The target is a plasmid pRiA4b ORF-3 family protein from Leuconostoc.

Target sequence: MAEHTIYEIEAQLNDFKPTIRRRFIINGERSLAYLGYTLMAMFEMSGSHLFEFNDTVTILKDYSKKITFAIPTPNDSGPLASEIYNVFTNKIKTSLRDKDDTLNFVYDYGDAWEISLTVVNVEKKDISLQKIPFVSNGDGFGIIENIGGTHGLEDYAQAMKAGKGEAFDMYHNWLGDNLPDMDHFDLDELNSYLKNEVGFLKQQYENANWA

Starting antibody Fv, numbered sequentially along each chain: VH: QVQLVQSGAEVKKPGASVKVSCKASGYTSDFKFISWVRQAPGQGLEWMGVISPLDFAVYAQKLQGRVTMTTDTSTSTAYMELRSLRSDDTAVYYCARLKGDSFDVWGQGTTVTVSS VL: DIQMTQSPSSLSASVGDRVTITCRASEDVNNLLSWYQQKPGKAPKLLIYAASKLQTGVPSRFSGSGSGTDFTLTISSLQPEDFATYYCQQIDSIITFGQGTKLEIK

A model of the two together, with the target as the first chain:
């Protein structure tokens, strides 16, 4: 039994209403990549795309630095590359340190799904790592892959409200009979598969050849 | 309870370099910004600079080019290296945690003496 | 460069006295002003932050006031352990300390 630094985080999908959000806890000793897998699992992201985190560190007035944590690729290795850090080797606690710290997550550089993260609480707990990550509450379904970002998701949501018409027929033809309900959120269901999905995403990203 | 423990006293000759360490213990998740402040004998406090965990630093203009601050997040340790030492660099060197707008935790100080 | 000027540079006082120390900034620093106490051979200790907020564990006889450019540290009833040097500190794009005020026993 060991003491762990546990982060409680609020995650919210940017540029979409009604708000899609998750409140969850995670071990700060995990990598930023692991945080990414957790976000993907909670927001219906399949893990078929690259992702990154973006941070802005303000040390003093007028002294700010933008930082990117991303999957290393051959194009990022030059000496003139921006401040790009390896998402697999940098820990959550490197970027998120105190209550109210923020971090931005981007999944799929084409559709550009953005999630804003805010630290709600940080504490040391004697807790089993088997119980984390864990979601305490949330709202909304998540994203739909390849739908064209939040604009596409808004069009989808309106088509589903109409329940008929050209847009509805297009989505039904594309996605089949199992059309996502944008208001769907089931806490017990999410927590029942969260750890297994995070484990699957971890294997998928960390065994892939991104070079 | 956070503590900052600094490395021991140093005696150096002019032209040498000194590297002082500052290890944080206790609550590791609050290792955010570490500043260095020095105090010459009989003098006031002089701010030297501040460093974040990814080695992003802001240095006092007087020391720009002679000072390098680094961190090692795996060991919760900050470092300050001052190069091309002069006799007027003789001082007690403190590390301090910058929390919000103030220094709420200070190291015990490291005496650096520069003499020929 | 923001300069911080403390007044007086030194003063003598007796146990039980009310003492005030002032700090003036050359530019508006809002309320981003801190006060520190330093005893010989020891590291500074934070007393007041955000101009007027008392740091945890600091006796209530210490108080801070002011905003903008003019700030005051007050010790309402001086105790033997309060004889020390006091520093103000501002933060903006740089960090600057006042030159210090030495408080001595009369």
């Amino acid at each position: 039994m060991a003491e762990h630094t546990i982060y409680e985080i609020e995650a919210q999908l940017n540029d979409f209403k009604p708000t899609i959000r998750r409140r969850f806890i995670i071990n700060g000793e995990r990598s930023l990549a692991y945080l990414g897998y957790t976000l993907m699992a909670m927001f219906e992201m399949s893990g078929s795309h690259l992702f990154e985190f973006n941070d802005t560190v303000t040390i003093l007035k007028d002294y700010s630095k933008k930082i990117t944590f991303a999957i290393p690729t051959p194009n990022d290795s030059g000496p003139l590359a921006s401040e790009i850090y390896n998402v697999f080797t940098n820990k959550i606690k490197t970027s998120l340190r105190d209550k109210d710290d923020t971090l931005n997550f981007v999944y799929d550089y084409g559709d550009a799904w953005e999630i804003s993260l805010t630290v709600v609480n940080v504490e040391k707990k004697d807790i089993s790592l088997q119980k984390i990550p864990f979601v305490s509450n949330g709202d909304g379904f998540g994203i739909i892959e390849n739908i064209g970002g939040t604009h596409g998701l808004e069009d989808y949501a309106q088509a589903m409200k109409a329940g008929k018409g050209e847009a509805f027929d297009m989505y039904h033809n594309w996605l089949g009979d199992n059309l996502p309900d944008m208001d769907h959120f089931d806490l017990d269901e999410l927590n029942s598969y969260l750890k297994n999905e995070v484990g699957f995403l971890k294997q998928q990203y960390e065994n892939a050849n991104w070079a | 309870q956070v503590q900052l423990v600094q490395s021991g006293a140093e005696v150096k000759k002019p032209g040498a370099s000194v590297k002082v360490s500052c290890k944080a213990s206790g609550y590791t998740s609050d290792f955010k910004f570490i500043s260095w402040v020095r105090q010459a004998p009989g003098q006031g406090l002089e701010w030297m600079g501040v460093i974040s965990p990814l080695d992003f630093a802001v240095y006092a203009q007087k020391l720009q080019g002679r000072v390098t601050m680094t961190t090692d997040t795996s060991t919760s340790t900050a470092y300050m290296e001052l190069r091309s030492l002069r006799s007027d660099d003789t001082a007690v060197y403190y590390c301090a945690r910058l929390k919000g707008d103030s220094f709420d935790v200070w190291g015990q100080g490291t005496t650096v003496t520069v003499s020929s | 460069d923001i300069q911080m000027t403390q007044s007086p540079s030194s003063l003598s006082a007796s146990v039980g006295d009310r003492v005030t120390i002032t700090c003036r900034a050359s530019e508006d620093v809002n309320n981003l002003l801190s006060w520190y106490q330093q005893k010989p051979g020891k590291a500074p200790k934070l007393l007041i932050y955000a101009a007027s907020k008392l740091q945890t564990g600091v006796p209530s006889r210490f108080s801070g006031s002011g905003s903008g450019t003019d700030f005051t540290l007050t010790i309402s009833s001086l105790q033997p352990e309060d004889f020390a040097t006091y520093y103000c500190q501002q933060i903006d794009s740089i960090i600057t300390f006042g030159q210090g005020t030495k408080l001595e026993i009369k």

All the structures and binding effects here come from computation, not from experiment.

Carrying heavy-chain F56Y and L98F plus light-chain D92L, the complex appears far less stable than the starting design. Originally, heavy-chain F56 rests against target I59 and K65, heavy-chain L98 grazes target I59 and L60, and light-chain D92 shares a backbone hydrogen bond with target K61. The mutant can't be placed reliably, so there are no new contacts to compare and no single substitution to blame. The starting sequence remains the working design.

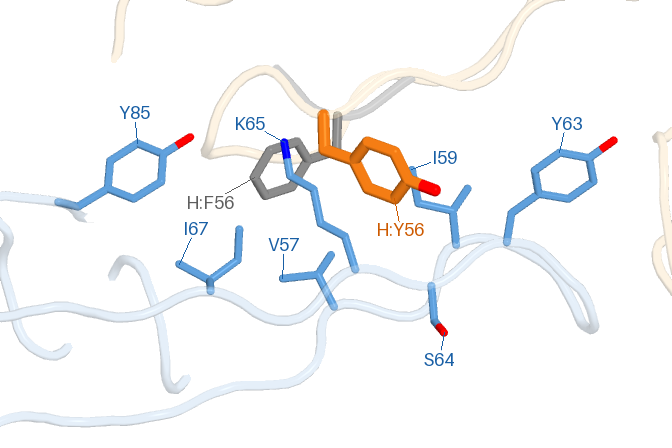
Heavy-chain F56Y near target I59, Y63, S64 and K65, with the old side chain gray, the new one orange and target residues blue. Only one of the repeated predictions is pictured each time, with dashes for its possible hydrogen bonds; only those that persist from model to model count as bonds in the text.

For the mutant with heavy-chain F31G and V50I plus light-chain I95W, we'd expect much weaker binding than the working design's. Heavy-chain V50 and light-chain I95 both sit against target L60, with V50 also reaching target I59, while heavy-chain F31 only brushes target R97. Larger side chains might crowd L60, and glycine might loosen CDR-H1, but without a trustworthy model of this complex those are guesses.

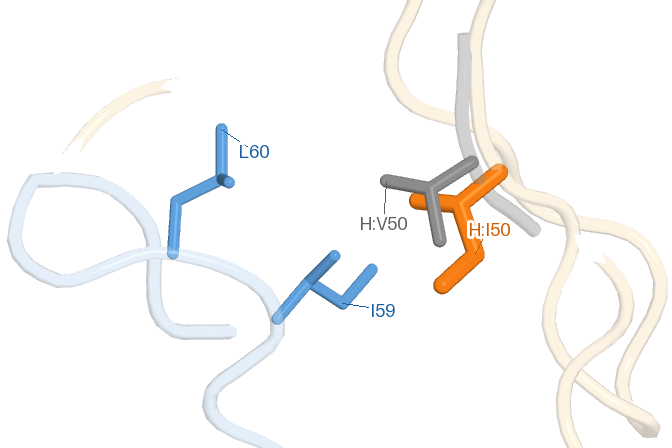
Heavy-chain V50I beside target I59 and L60.

Next come heavy-chain T28S and F56I with light-chain D92T, and this binder is predicted to bind far more weakly. Heavy-chain T28 hardly meets target T5, whereas the other two positions hold the contacts with target I59, K65 and K61. Isoleucine is hydrophobic but lacks phenylalanine's flat face and reach, which could matter at heavy-chain 56. The mutant's placement is too uncertain to check that.

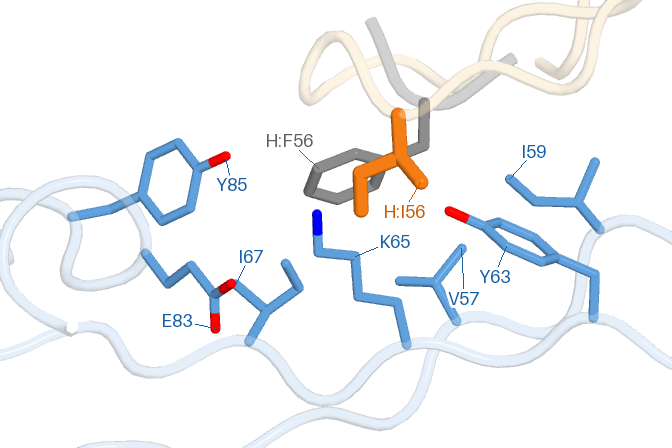
Heavy-chain F56I among target V57, I59, Y63, K65 and I67.

With heavy-chain D30E and F31Y and light-chain I95M in place, the binder plausibly binds much worse. These look like mild substitutions: heavy-chain D30 has no persistent partner, F31 skims target R97, and only light-chain I95 makes a solid contact, with target L60. Yet no dependable binding mode emerges, and the old contacts don't explain so large a drop.

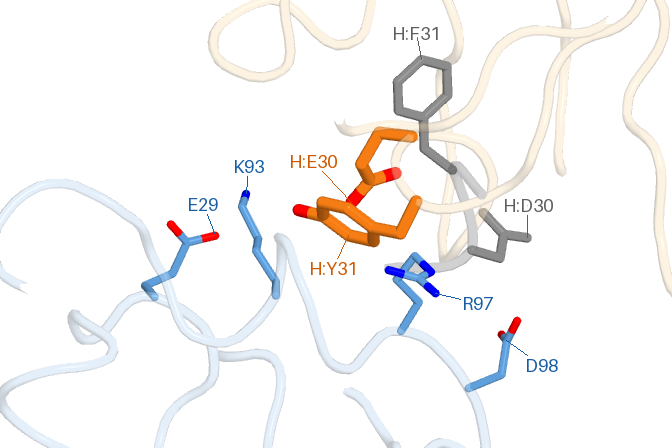
Heavy-chain D30E and F31Y, overlaid on the earlier design's pose, near target K93, R97 and D98.

Carrying heavy-chain S29F, P53L and L54V, the complex appears less stable than the working design. In CDR-H2, L54 nestles among target I67, F69, Y85 and T94. The shorter valine keeps I67 and Y85 and makes a backbone hydrogen bond to Y85, but loses F69 and T94, although the new heavy-chain L53 picks up T94. Heavy-chain F29 finds no stable partner where serine grazed target Y7, R97 and D98. Elsewhere, light-chain S93 gains target D62 and heavy-chain Y27 loses target K124. An underfilled hydrophobic patch around heavy-chain 54 is one reasonable reading.

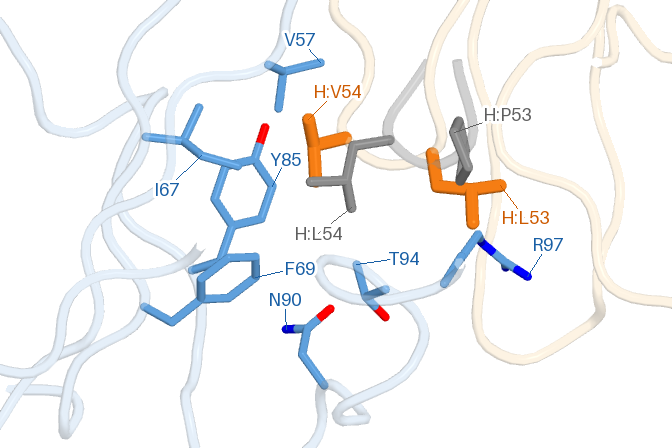
Heavy-chain L54V and P53L with target I67, F69, Y85 and T94.

For the heavy-chain F56Y and K99H mutant, we'd expect stronger binding. Tyrosine keeps phenylalanine's contacts with target I59 and K65, adds Y63 and S64, and hydrogen-bonds to the S64 backbone. Heavy-chain H99, in CDR-H3, just brushes target D98, where lysine had no regular contact. The gain comes despite heavy-chain D30 now sitting near the like-charged target D98.

Tyrosine looks like the main contributor, since it keeps the ring and adds a polar anchor, though it isn't tested alone. F56Y was also in the first mutant, so that loss probably involved its companions. Both substitutions go into the working design.

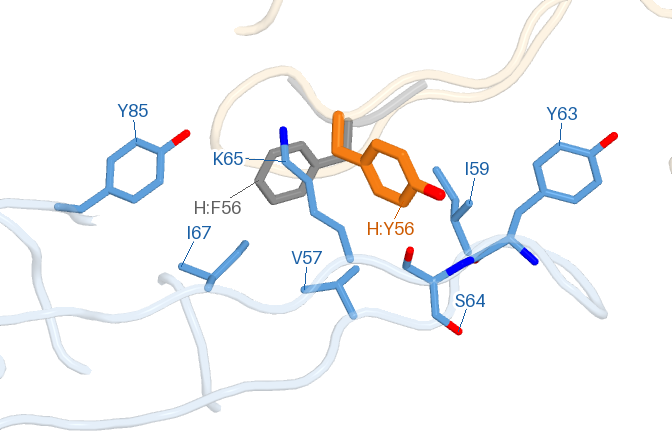
Heavy-chain F56Y alongside target I59, Y63, S64 and K65.

Heavy-chain S29Q, Y56W and V58M together give a binder predicted to bind far more weakly than the updated working design. S29 only skims target R97, but Y56 has its hydrogen bond to lose, and heavy-chain V58 lies against target L60 and Y63. Tryptophan and methionine may be too bulky side by side here, though the mutant yields no reliable structure to show it.

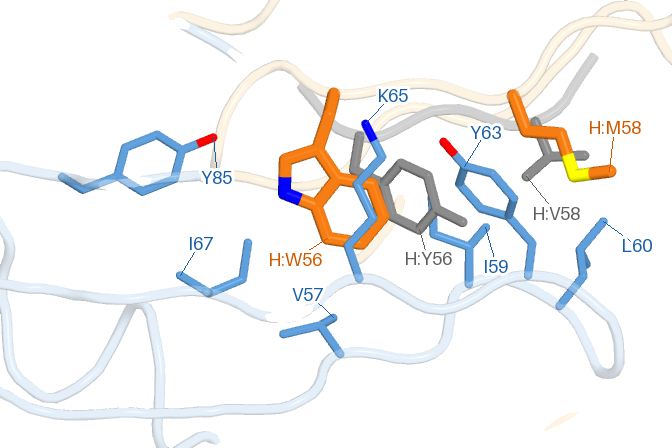
Heavy-chain Y56W and V58M near target I59, L60, Y63 and K65.

With heavy-chain G26R, F33Y and L54Y in place, the binder plausibly binds much worse. R26 has no lasting contact where glycine brushed target K124, and Y33 meets target V57 and I59 just as phenylalanine did. The biggest change is at heavy-chain 54, where tyrosine keeps target I67 and F69, gains V57 and a hydrogen bond to S95, and gives up Y85 and T94. Heavy-chain D30 also leaves target D98. Neither that relief nor the new hydrogen bond rescues the mutant, perhaps because a rigid ring fits this patch less well than leucine.

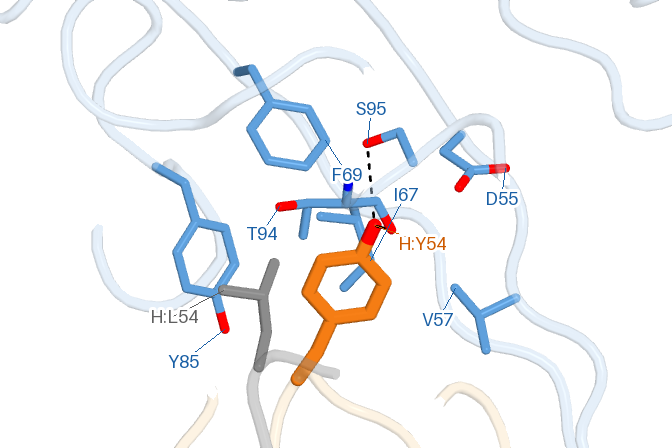
Heavy-chain L54Y among target V57, I67, F69, Y85, T94 and S95.

Carrying heavy-chain S29F and F31P plus light-chain I94T, the complex appears more stable than the working design. Heavy-chain F29 rests on target V122, where serine only grazed target R97. Heavy-chain P31 keeps the backbone hydrogen bond to R97 that F31 makes in the working design, so that bond needs no aromatic ring. Light-chain T94 settles against target Y63, which isoleucine only skimmed, along with L60.

Nearby, heavy-chain D30 trades its awkward position by target D98 for a salt bridge with K93 and contact with R97, and heavy-chain K32 hydrogen-bonds to the target S95 backbone. Proline may be holding CDR-H1 in a useful shape. S29F found no partner in an earlier mutant, so its role seems to depend on context. All three substitutions are kept.

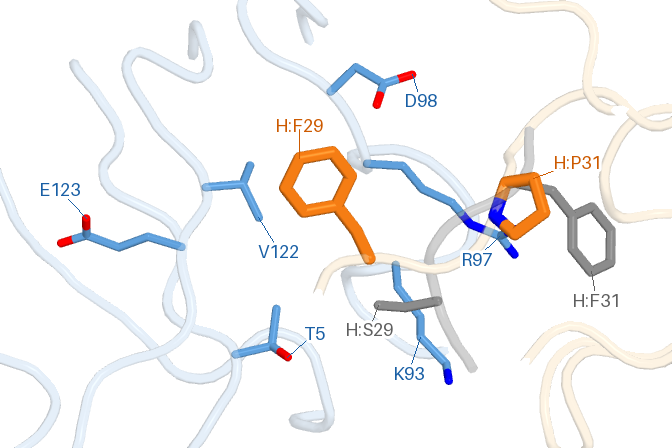
Heavy-chain S29F and F31P near target K93, R97, D98 and V122.

For the heavy-chain Y27Q, P53T and Y56Q mutant, we'd expect much weaker binding. In the working design, Y27 touches and hydrogen-bonds to target E3 and K124, P53 leans on target T94, and Y56 hydrogen-bonds to the backbone of both target Y63 and S64. Glutamine can form hydrogen bonds but has no ring to offer, so losing two aromatic surfaces is a plausible cause. No convincing placement is found to confirm it.

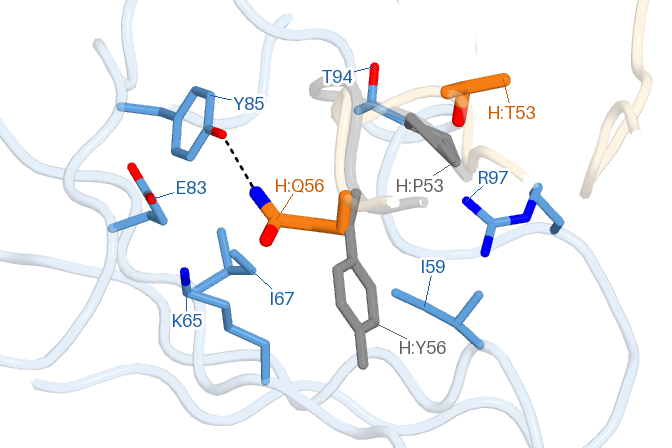
Heavy-chain Y56Q and P53T with target I59, K65, I67 and T94.

Then come heavy-chain F29I, P53I and S102A, and this binder is predicted to bind more strongly. I29 lies against target K93 and R97, presumably along their aliphatic stems, and heavy-chain T28 takes over target V122 from F29 while adding E123. Heavy-chain I53 swaps proline's contact with target T94 for the hydrophobic V57 and I67, and heavy-chain F33 gains target T58. Neither serine nor alanine at heavy-chain 102 engages the target consistently.

Heavy-chain D30 loses its salt bridge and its contact with target R97, and K32 loses its bond to target S95, so better nonpolar packing may outweigh those interactions. The three substitutions join the working design together.

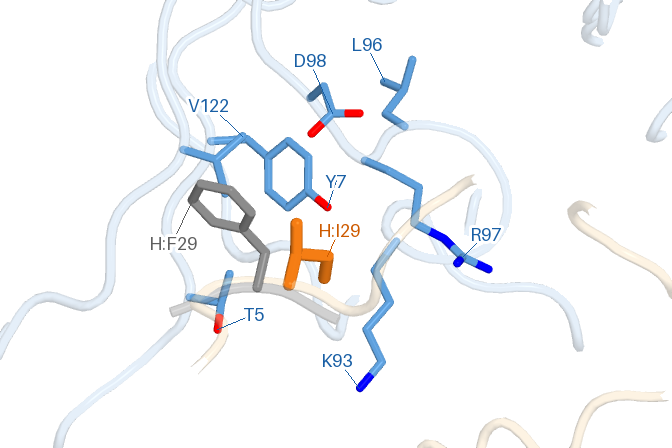
Heavy-chain F29I near target K93, R97 and V122.

With heavy-chain K32W, I53Q and Y56S in place, the binder plausibly binds much worse. K32 had rested on target R97 and formed a salt bridge with D101, which tryptophan cannot do. Glutamine puts a polar group where I53 met target V57 and I67, and serine removes the ring of Y56. Any of these could hurt, and the complex is too poorly defined to separate them.

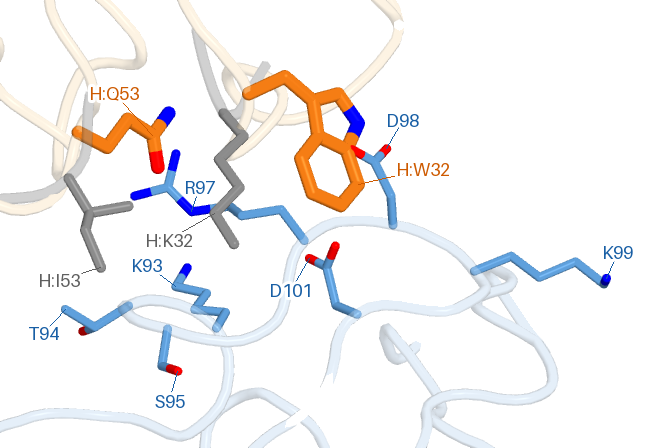
Heavy-chain K32W and I53Q, superposed on the earlier design's pose, near target T94, R97, D98 and D101.

Carrying heavy-chain Y27R and Y56N, the complex appears less stable than the working design. Y27 by now only brushes target K124, and arginine gains a salt bridge with target E3. Asparagine, however, keeps only target K65, dropping V57, I59, S64 and both hydrogen bonds to the target backbone. In CDR-H1, T28 loses target V122 and E123, I29 trades target K93 for T5, and K32 regains its bond to target S95. The new salt bridge apparently can't make up for the lost packing.

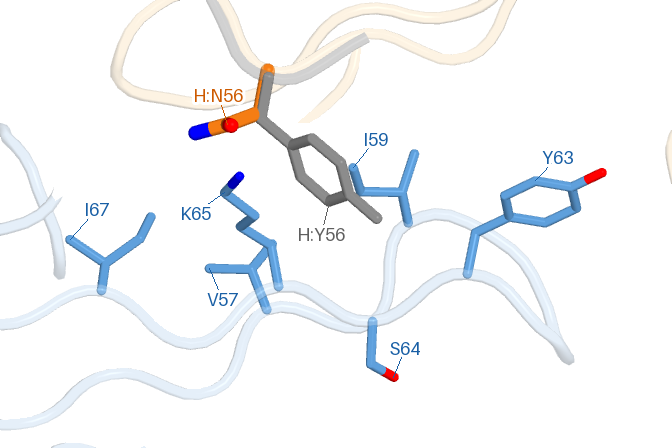
Heavy-chain Y56N beside target V57, I59, Y63, S64 and K65.

For the mutant with heavy-chain S52E and light-chain I91R, we'd expect far weaker binding. Glutamate keeps serine's contact with target I59 and adds V57, but that sets a charge against hydrophobic side chains. Arginine only grazes target I59 and L60, where isoleucine sat firmly on L60. Heavy-chain T28, I29 and F33 also lose target V122, K93 and T58, respectively. The likely problem is stripping water from charged groups without giving them partners.

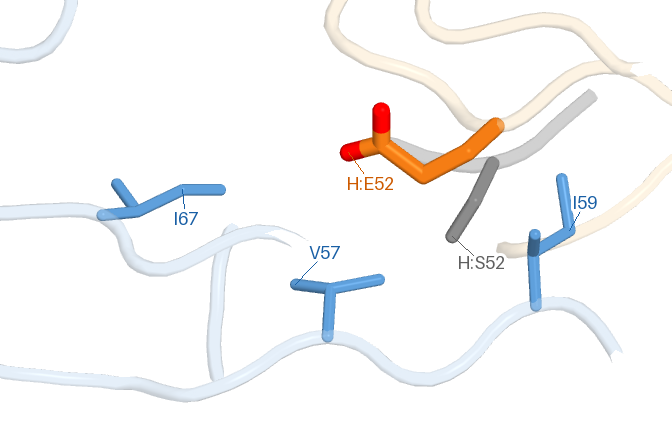
Heavy-chain S52E against target V57, I59 and I67.

Heavy-chain I29L and L54V with light-chain D92L give a binder predicted to bind far more weakly. Heavy-chain L29 keeps target K93 and R97. V54 keeps target I67 and a backbone hydrogen bond forms to Y85, but the packing against F69, Y85 and T94 is gone. Light-chain D92 has a salt bridge with target K61 in the working design, and leucine replaces it with side-chain contact and a backbone hydrogen bond. Heavy-chain T28 shifts from target V122 and E123 to K124, and the bond to target R97 passes from heavy-chain P31 to D30. The shortened side chain and the missing salt bridge are both reasonable suspects.

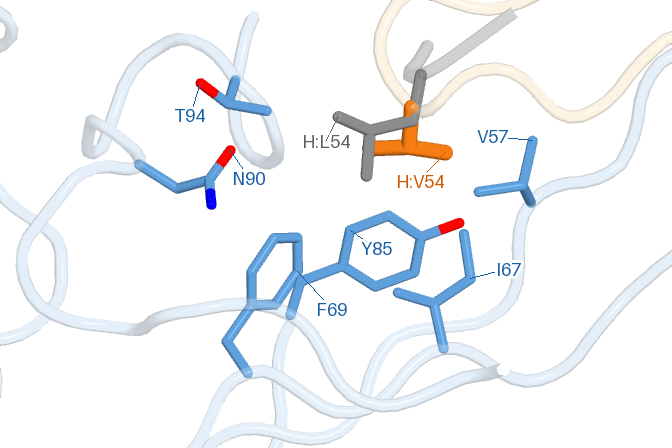
Heavy-chain L54V with target I67, F69, Y85 and T94.

The best design overall carries heavy-chain S29I, F31P, P53I, F56Y, K99H and S102A plus light-chain I94T. It is predicted to bind far better than the start, with a confidently modelled interface.

Final sequence: VH: QVQLVQSGAEVKKPGASVKVSCKASGYTIDPKFISWVRQAPGQGLEWMGVISILDYAVYAQKLQGRVTMTTDTSTSTAYMELRSLRSDDTAVYYCARLHGDAFDVWGQGTTVTVSS VL: DIQMTQSPSSLSASVGDRVTITCRASEDVNNLLSWYQQKPGKAPKLLIYAASKLQTGVPSRFSGSGSGTDFTLTISSLQPEDFATYYCQQIDSTITFGQGTKLEIK

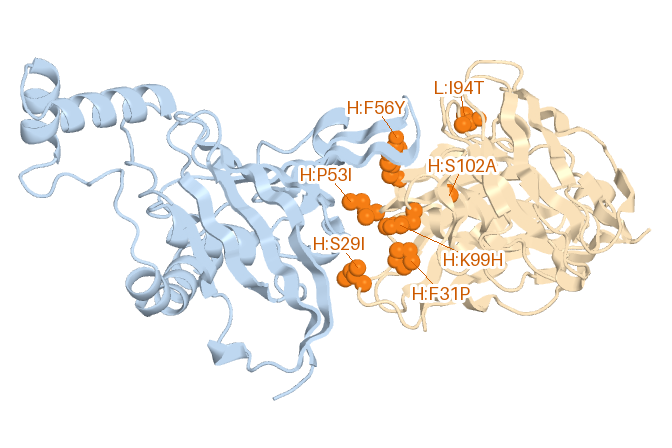
The final complex, with the target pale blue, the binder pale orange and side chains that differ from the start as orange spheres.

The predictions favor nonpolar cover for the target's V57, I59, L60 and I67, with CDR-H2 supplying much of it. That means isoleucine at heavy-chain 53, leucine at 54 to reach target F69, Y85 and T94, and tyrosine at 56 to combine ring packing with hydrogen bonds to the target Y63 and S64 backbone. Heavy-chain F33 covers target V57 to I59, while heavy-chain W47, V50 and V58 and light-chain I91 and I95 surround target L60.

Around that core, the models favor heavy-chain T28 against target V122 and E123, a hydrophobic I29 against target K93 and R97, and P31 with its backbone bond to R97. Charges fit where they have partners, as with heavy-chain K32 at target D101 and light-chain D92 at target K61.

Every substitution was tested in combination, so the cautions are tentative. The predictions argue against charges at heavy-chain 52 or light-chain 91, valine or tyrosine at heavy-chain 54, extra bulk around target L60, and giving up the tyrosine at heavy-chain 56.